# Nanobody variants against a PIN domain-containing protein

The target is a PIN domain-containing protein. Its site is largely helical, with a mixture of nonpolar and acidic side chains, and extends into nearby loops.

Target sequence: MSIVLIDTCVLTDLATPESECFPWSADTLECLDADHVFVINPIIYAECAIGYTTIEEMEAFIAHLDFSVKPLPHEALFLAGKAFLHYRKNKGLKSNVLPDFFIGAHAAVEKYLLMTRDKGRFSTYFPSVELILPFQ

Starting nanobody: QVQLQESGGGLVQAGGSLRLSCAASGNISSLGFMGWYRQAPGKEREFVAGIVRSIIGYADSVKGRFTISRDNAKNTVYLQMNSLKPEDTAVYYCAAYDRREGKFYWGQGTQVTVSS

Modelled complex:
């Protein structure tokens, strides 16, 4: 049973049925459901929380999807910091560790699949992570 | 190819109810998302309701009044419309998303007219 880490953009899509991106996110989740377990992490939780008025509303949504929230192990936190250092050496402009580095590192360390609409920095800094991406 | 055929539209008085149906046929094995959109004269097509697996969503303007459901054995999606208002008057389109092709299929639409 493979474990899929659901990136923030996908979780947001699932909360927004009117979005043009909802069909892919919801349909892909359906396709994978028989053979996969879906998780999020605290970073993804925090990013999605921007869109909620109360924690109770967000908790109800997460529970409806039957997603569990997995903590980041120290190995993933350490890797995120090292990946950010590599990003800065490649002339990256951000001064703080970005959510992508925590999310990518979590998937890399735990060997999760990562479902996202945007391969972004994941393919560059976490090449070992198998991405689930939309058709392009 | 996938064909979507809507039915159940018509003229109804405000406060009344209608039930729309959309039957899918053709190469339907990779259809996941199905939904309803509507277009009033002079307006853009807008989302009404959608369903995939256990995930159901509604536009705010129809929450509590409309219910979407799906009968997988018949490859049919339904929209139960209650407490209809004149502003619900529109052509209602069924849509399905084909994950394998990465594209939407659309029905020809069915007219719903709500009179006061």
């Amino acid at each position: 049973m493979s474990i899929v880490l659901i990136d923030t953009c996908v979780l947001t899509d699932l909360a927004t049925p009117e979005s043009e991106c909802f069909p892919w996110s919801a349909d892909t989740l359906e396709c994978l459901d028989a053979d996969h377990v879906f998780v999020i992490n605290p970073i993804i939780y925090a990013e999605c929380a921007i869109g909620y008025t109360t924690i109770e509303e967000m908790e109800a949504f997460i529970a409806h999807l039957d997603f569990s929230v997995k903590p980041l192990p120290h190995e993933a936190l350490f890797l995120a910091g090292k990946a950010f250092l590599h990003y800065r050496k490649n002339k990256g402009l951000k001064s703080n560790v970005l959510p992508d580095f925590f999310i990518g590192a979590h998937a890399a360390v735990e060997k999760y699949l990562l479902m996202t609409r945007d391969k972004g920095r994941f393919s560059t800094y976490f090449p070992s992570v198998e991405l689930i991406l939309p058709f392009q | 190819q996938v064909q979507l055929q809507e039915s159940g539209g018509g003229l109804v008085q405000a406060g009344g109810s209608l039930r729309l149906s959309c039957a899918a046929s053709g190469n339907i094995s990779s259809l996941g998302f199905m939904g309803w959109y509507r277009q009033a004269p002079g307006k853009e097509r807008e989302f009404v309701a959608g369903i995939v697996r256990s995930i159901i969503g509604y536009a705010d303007s129809v929450k509590g009044r409309f219910t979407i459901s799906r009968d997988n054995a018949k490859n049919t999606v339904y929209l139960q419309m209650n407490s209809l208002k004149p502003e619900d008057t529109a052509v209602y389109y069924c849509a399905a998303y084909d994950r394998r092709e990465g594209k939407f299929y659309w029905g020809q639409g069915t007219q719903v007219t709500v009179s006061s």

All structures and binding outcomes here are computed predictions, not measured results. Residues are numbered sequentially along each chain, not by an antibody scheme. Each variant is built on the current lead and compared with it, beginning with the starting nanobody.

1. G32Y, in CDR1, ranks far worse. The binder's glycine only grazes target D27 and E30, and with tyrosine there the model cannot place the binder reliably. The ring may be hard to accommodate in this design, but there are no dependable contacts to confirm that.

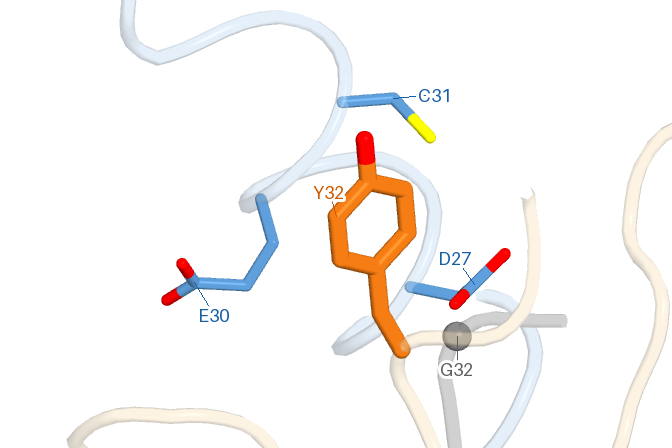
G32Y near target D27, E30 and C31, with the old side chain gray, the new one orange and target residues blue. These views use one predicted model apiece and draw its polar contacts as dashes; the text follows the consensus of the predictions, so the two can differ.

2. R99L, in CDR3, is favored by the calculation and becomes the current lead. Arginine forms a salt bridge with target D27 and lies against C31. Leucine gives these up but rests on D27 and W24, while binder F33 gains a backbone hydrogen bond to D27. Nonpolar contact with the tryptophan and the new bond plausibly outweigh the lost charge pair here.

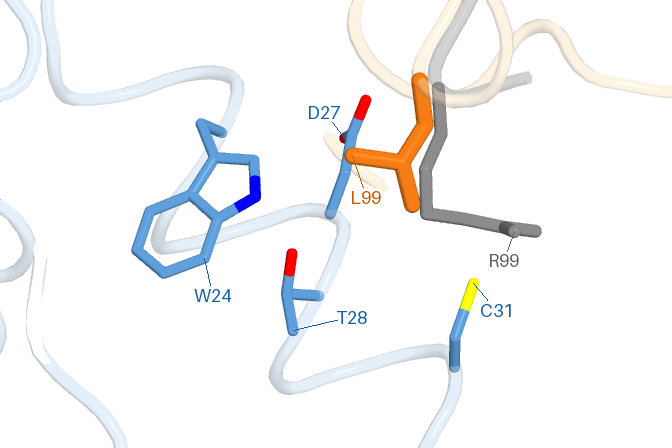
R99L with target W24, D27, T28 and C31.

3. R53K, in CDR2, is predicted to bind better and is carried forward. Both side chains lie against target E30, and both offer a positive charge to this acidic patch. The contacts do not explain the preference for lysine.

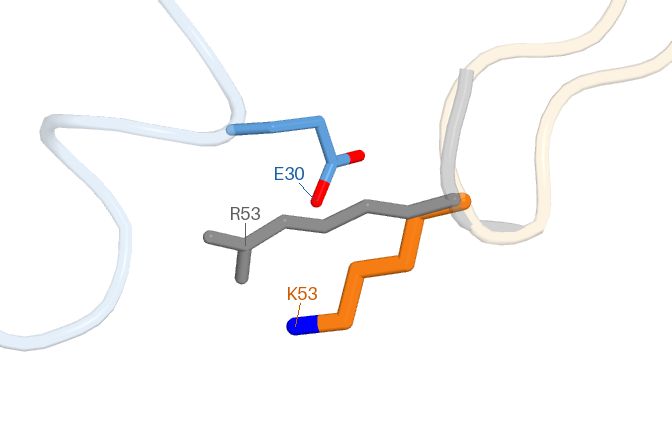
R53K beside target E30.

4. G32P is strongly disfavored by the calculation. Proline presses on target D27 and E30 where glycine only brushed D27, and binder K53 gains a salt bridge with E30. These added contacts do not account for the loss, which may instead reflect proline's constraint on the CDR1 backbone.

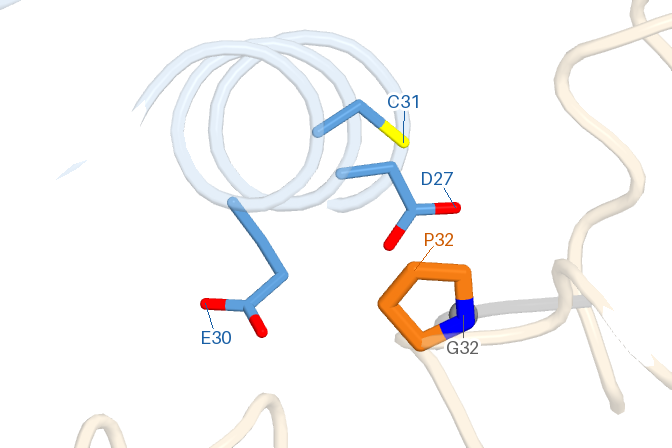
G32P with target D27, E30 and C31.

5. V52T, in CDR2, ranks better and joins the current lead. Valine sits against target A26 and E30. Threonine, similar in size but bearing a hydroxyl, contacts F22 and hydrogen-bonds to E30. The backbones of binder K53 and S54 also bond to E30, suggesting that the loop now suits the carboxylate better.

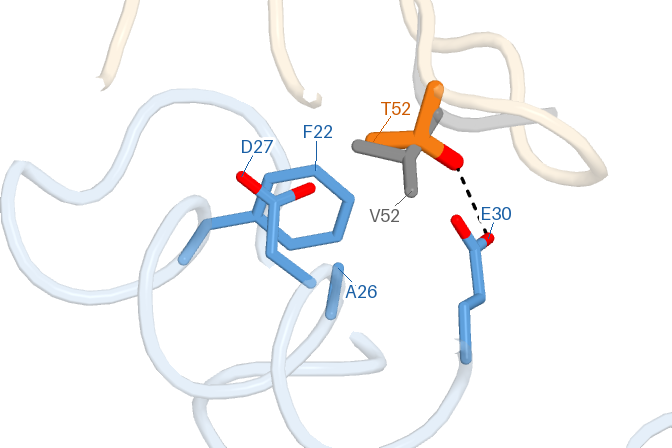
V52T with target F22, A26, D27 and E30.

6. G32R+T52R+I55N is predicted to bind far worse. The binder takes a different pose, in which R32 forms a salt bridge with target D33 and bonds to the L65 backbone, R52 bonds to the A63 backbone, and N55 bonds to D66. These appear to be a poor exchange for T52's bond to E30 and the packing of T52 and I55 on target F22, though no single swap can be blamed.

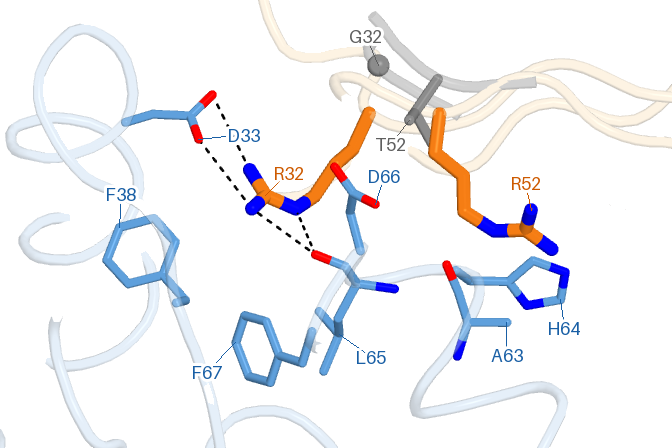
T52R and G32R with target D33, F38 and A63 to F67, the old binder overlaid on the new pose.

7. G32Y, now made in a lead carrying R99L+R53K+V52T, ranks worse. The tyrosine settles against target D27 and C31, going beyond glycine's slight contact with D27, but binder L99 loses its packing on W24. The ring may therefore compete with the leucine along this helix.

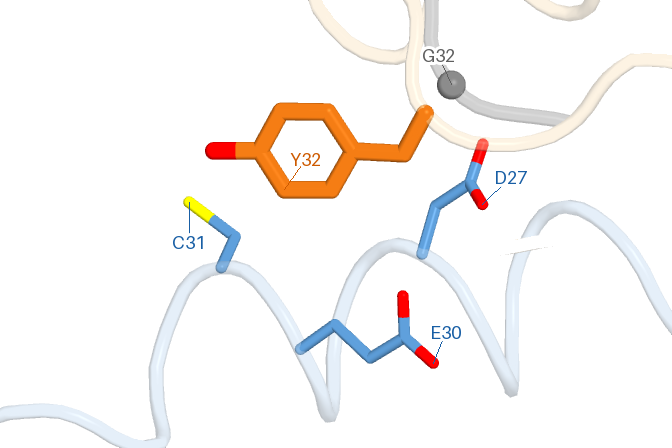
G32Y beside target D27, E30 and C31.

8. G32Y+L99R+E101K is favored by the calculation, and the variant becomes the current lead. Y32 covers target D27, E30 and C31 and makes a backbone hydrogen bond to D27. R99 trades leucine's W24 contact for the D27 salt bridge and packing on T28 and C31. K101, like the glutamate before it, only skims target F135.

Elsewhere, binder F33 adds contacts with A26 and D27, and framework F47 reaches F22. T52 loses its F22 contact, and both T52 and S54 lose their bonds to E30. Since G32Y alone ranks worse on the same lead, the result depends on one or both accompanying swaps. Tyrosine may fit better beside arginine, or the added positive charge may suit the acidic surface, but these effects are not separated.

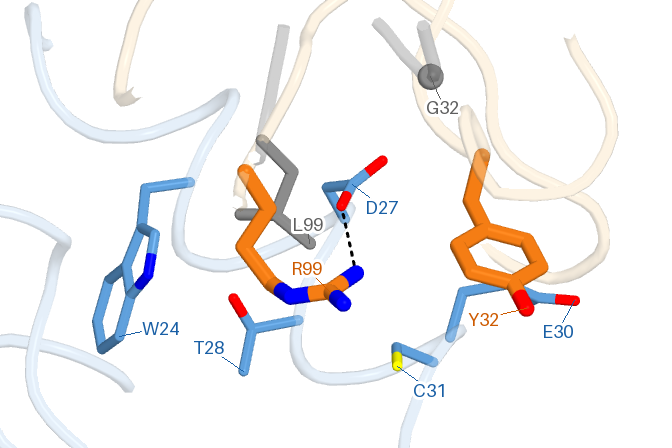
L99R and G32Y with target W24, D27, T28, E30 and C31.

9. I55K+Y58W+G102Y ranks far worse, and no trustworthy pose emerges. In the current lead, I55 in CDR2 packs against target F22, A26 and L65, while Y58 and G102 hardly reach P17 and F135, respectively. A charge on that nonpolar patch could be costly, as could the extra bulk at the other two positions.

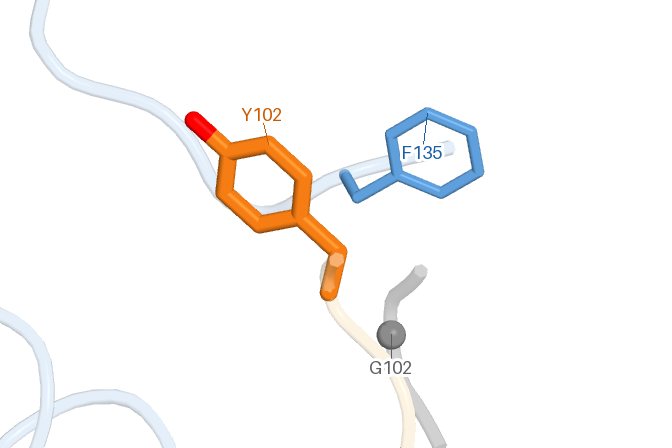
G102Y near target F135, with the variant overlaid on the earlier design's pose.

10. With K53D, predicted binding is much worse. Lysine lies against target E30, whereas aspartate keeps no consistent contact with the target. A short, negative side chain is probably repelled by the glutamate that arginine and lysine both approach.

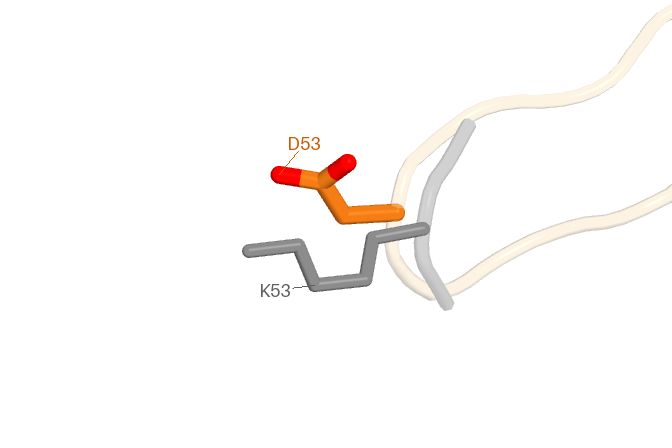
K53D, with the old binder overlaid on the new pose and no target residue near enough to draw.

11. The calculation strongly disfavors Y32I. The pose shifts, and isoleucine contacts target P23 and D27 without tyrosine's backbone bond or its reach to E30 and C31. Binder F33 loses its contacts with A26 and D27, including its backbone bond. New bonds from T52, S54 and I55 to E30 do not compensate, suggesting that the seating of CDR1 on D27 matters more in this lead.

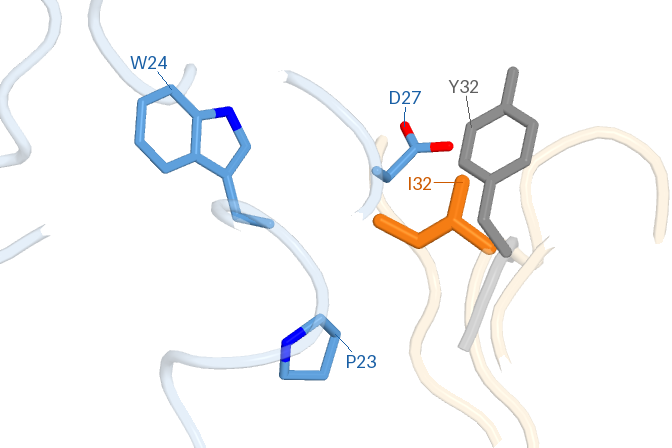
Y32I with target P23, W24 and D27, the old binder overlaid on the new pose.

12. S54R, in CDR2, ranks about level with the current lead and is not kept. Serine scarcely meets target H64. Arginine extends to L29 and F38, forms a salt bridge with D33 and bonds to the L65 backbone. The cost of ordering a long, charged side chain may offset these gains.

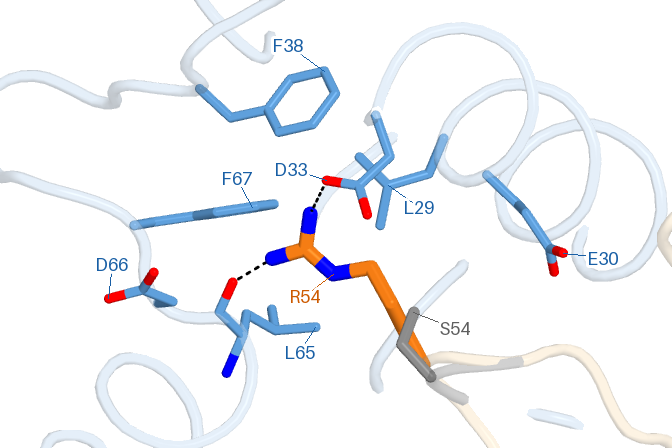
S54R with target L29, E30, D33, F38, L65, D66 and F67.

13. S54G leaves predicted binding essentially unchanged, so serine stays. Glycine is just as marginal to target H64. Binder I55 picks up L14, while F33 and I55 lose A26 and R99 loses T28. Together with S54R, this suggests that the side chain at 54 contributes little overall.

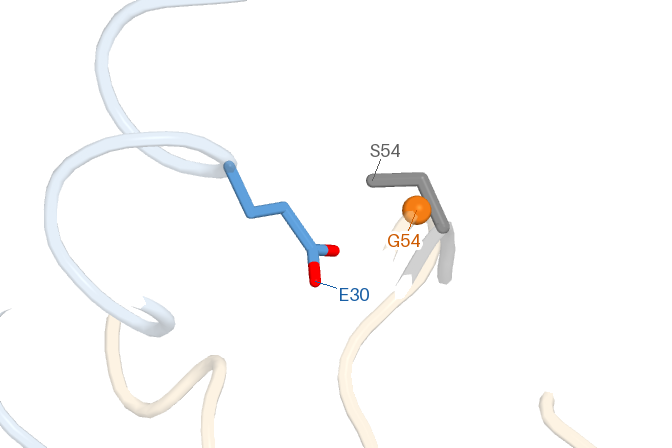
S54G near target E30.

14. Y97S, in CDR3, is predicted to bind far worse. Tyrosine spans target P23, W24 and D27, and with serine the binder has no reliable placement. Serine retains a hydroxyl but lacks the ring's reach and broad face, which probably anchor CDR3 against the proline and tryptophan.

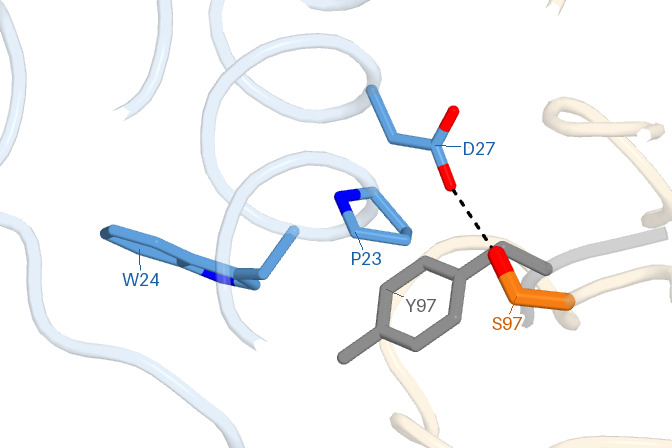
Y97S with target P23, W24 and D27.

15. Y32K+G57R+Y97Q ranks far worse, again without a dependable pose. The swaps remove both tyrosines that pack on target D27 and put arginine where a CDR2 glycine lightly meets P17 and F22. The result is consistent with the single swaps Y32I and Y97S, although the individual contributions here are unknown.

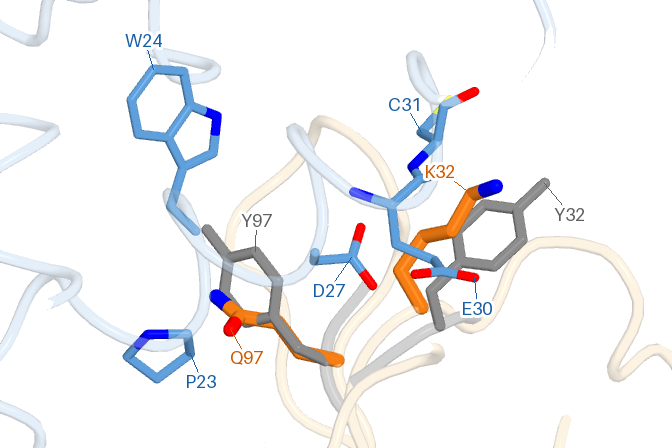
Y32K and Y97Q with target P23, W24, D27, E30 and C31, the variant overlaid on the earlier design's pose.

The best design overall is variant 8, which differs from the start by G32Y+V52T+R53K+E101K, with R99 restored. It ranks far better than the starting nanobody, and its interface is predicted with confidence.

Final nanobody: QVQLQESGGGLVQAGGSLRLSCAASGNISSLYFMGWYRQAPGKEREFVAGITKSIIGYADSVKGRFTISRDNAKNTVYLQMNSLKPEDTAVYYCAAYDRRKGKFYWGQGTQVTVSS

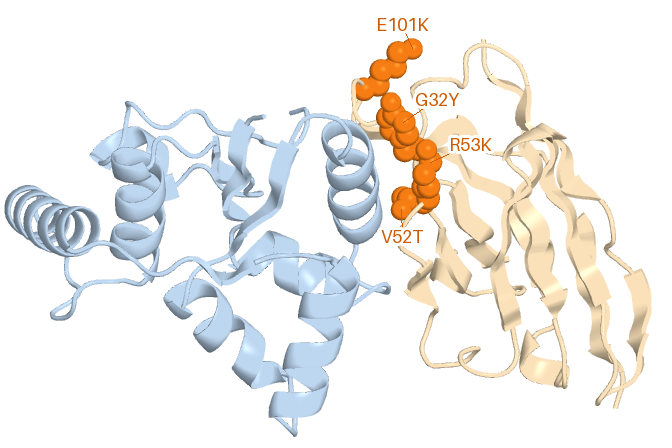
The final complex, with the target pale blue, the binder pale orange and side chains that differ from the start shown as orange spheres.

The predictions favor a binder that covers the target's nonpolar patches with rings and hydrophobic side chains. Y97 lies on target P23 and W24, and I55 on F22, A26 and L65. F33, F47 and F104 add packing around F22 and P23, though these three are never varied.

Along the acidic part of the helix, the predictions favor hydrogen-bonding and positive groups. Target D27 receives backbone bonds from binder Y32 and F33 and a salt bridge from R99, while E30 is met by a small polar T52 and a positive K53. Positions 32 and 99 are best considered together: with glycine at 32, leucine ranks above arginine at 99, and Y32 is favored only in the variant that also carries R99 and K101.

The calculations argue against an acid at 53, proline or isoleucine at 32, and loss of the ring at 97. Polar or charged replacements for I55 also rank poorly, though only combinations test them. Position 54 tolerates both small and large side chains, and reaching from it toward target D33 brings no predicted gain.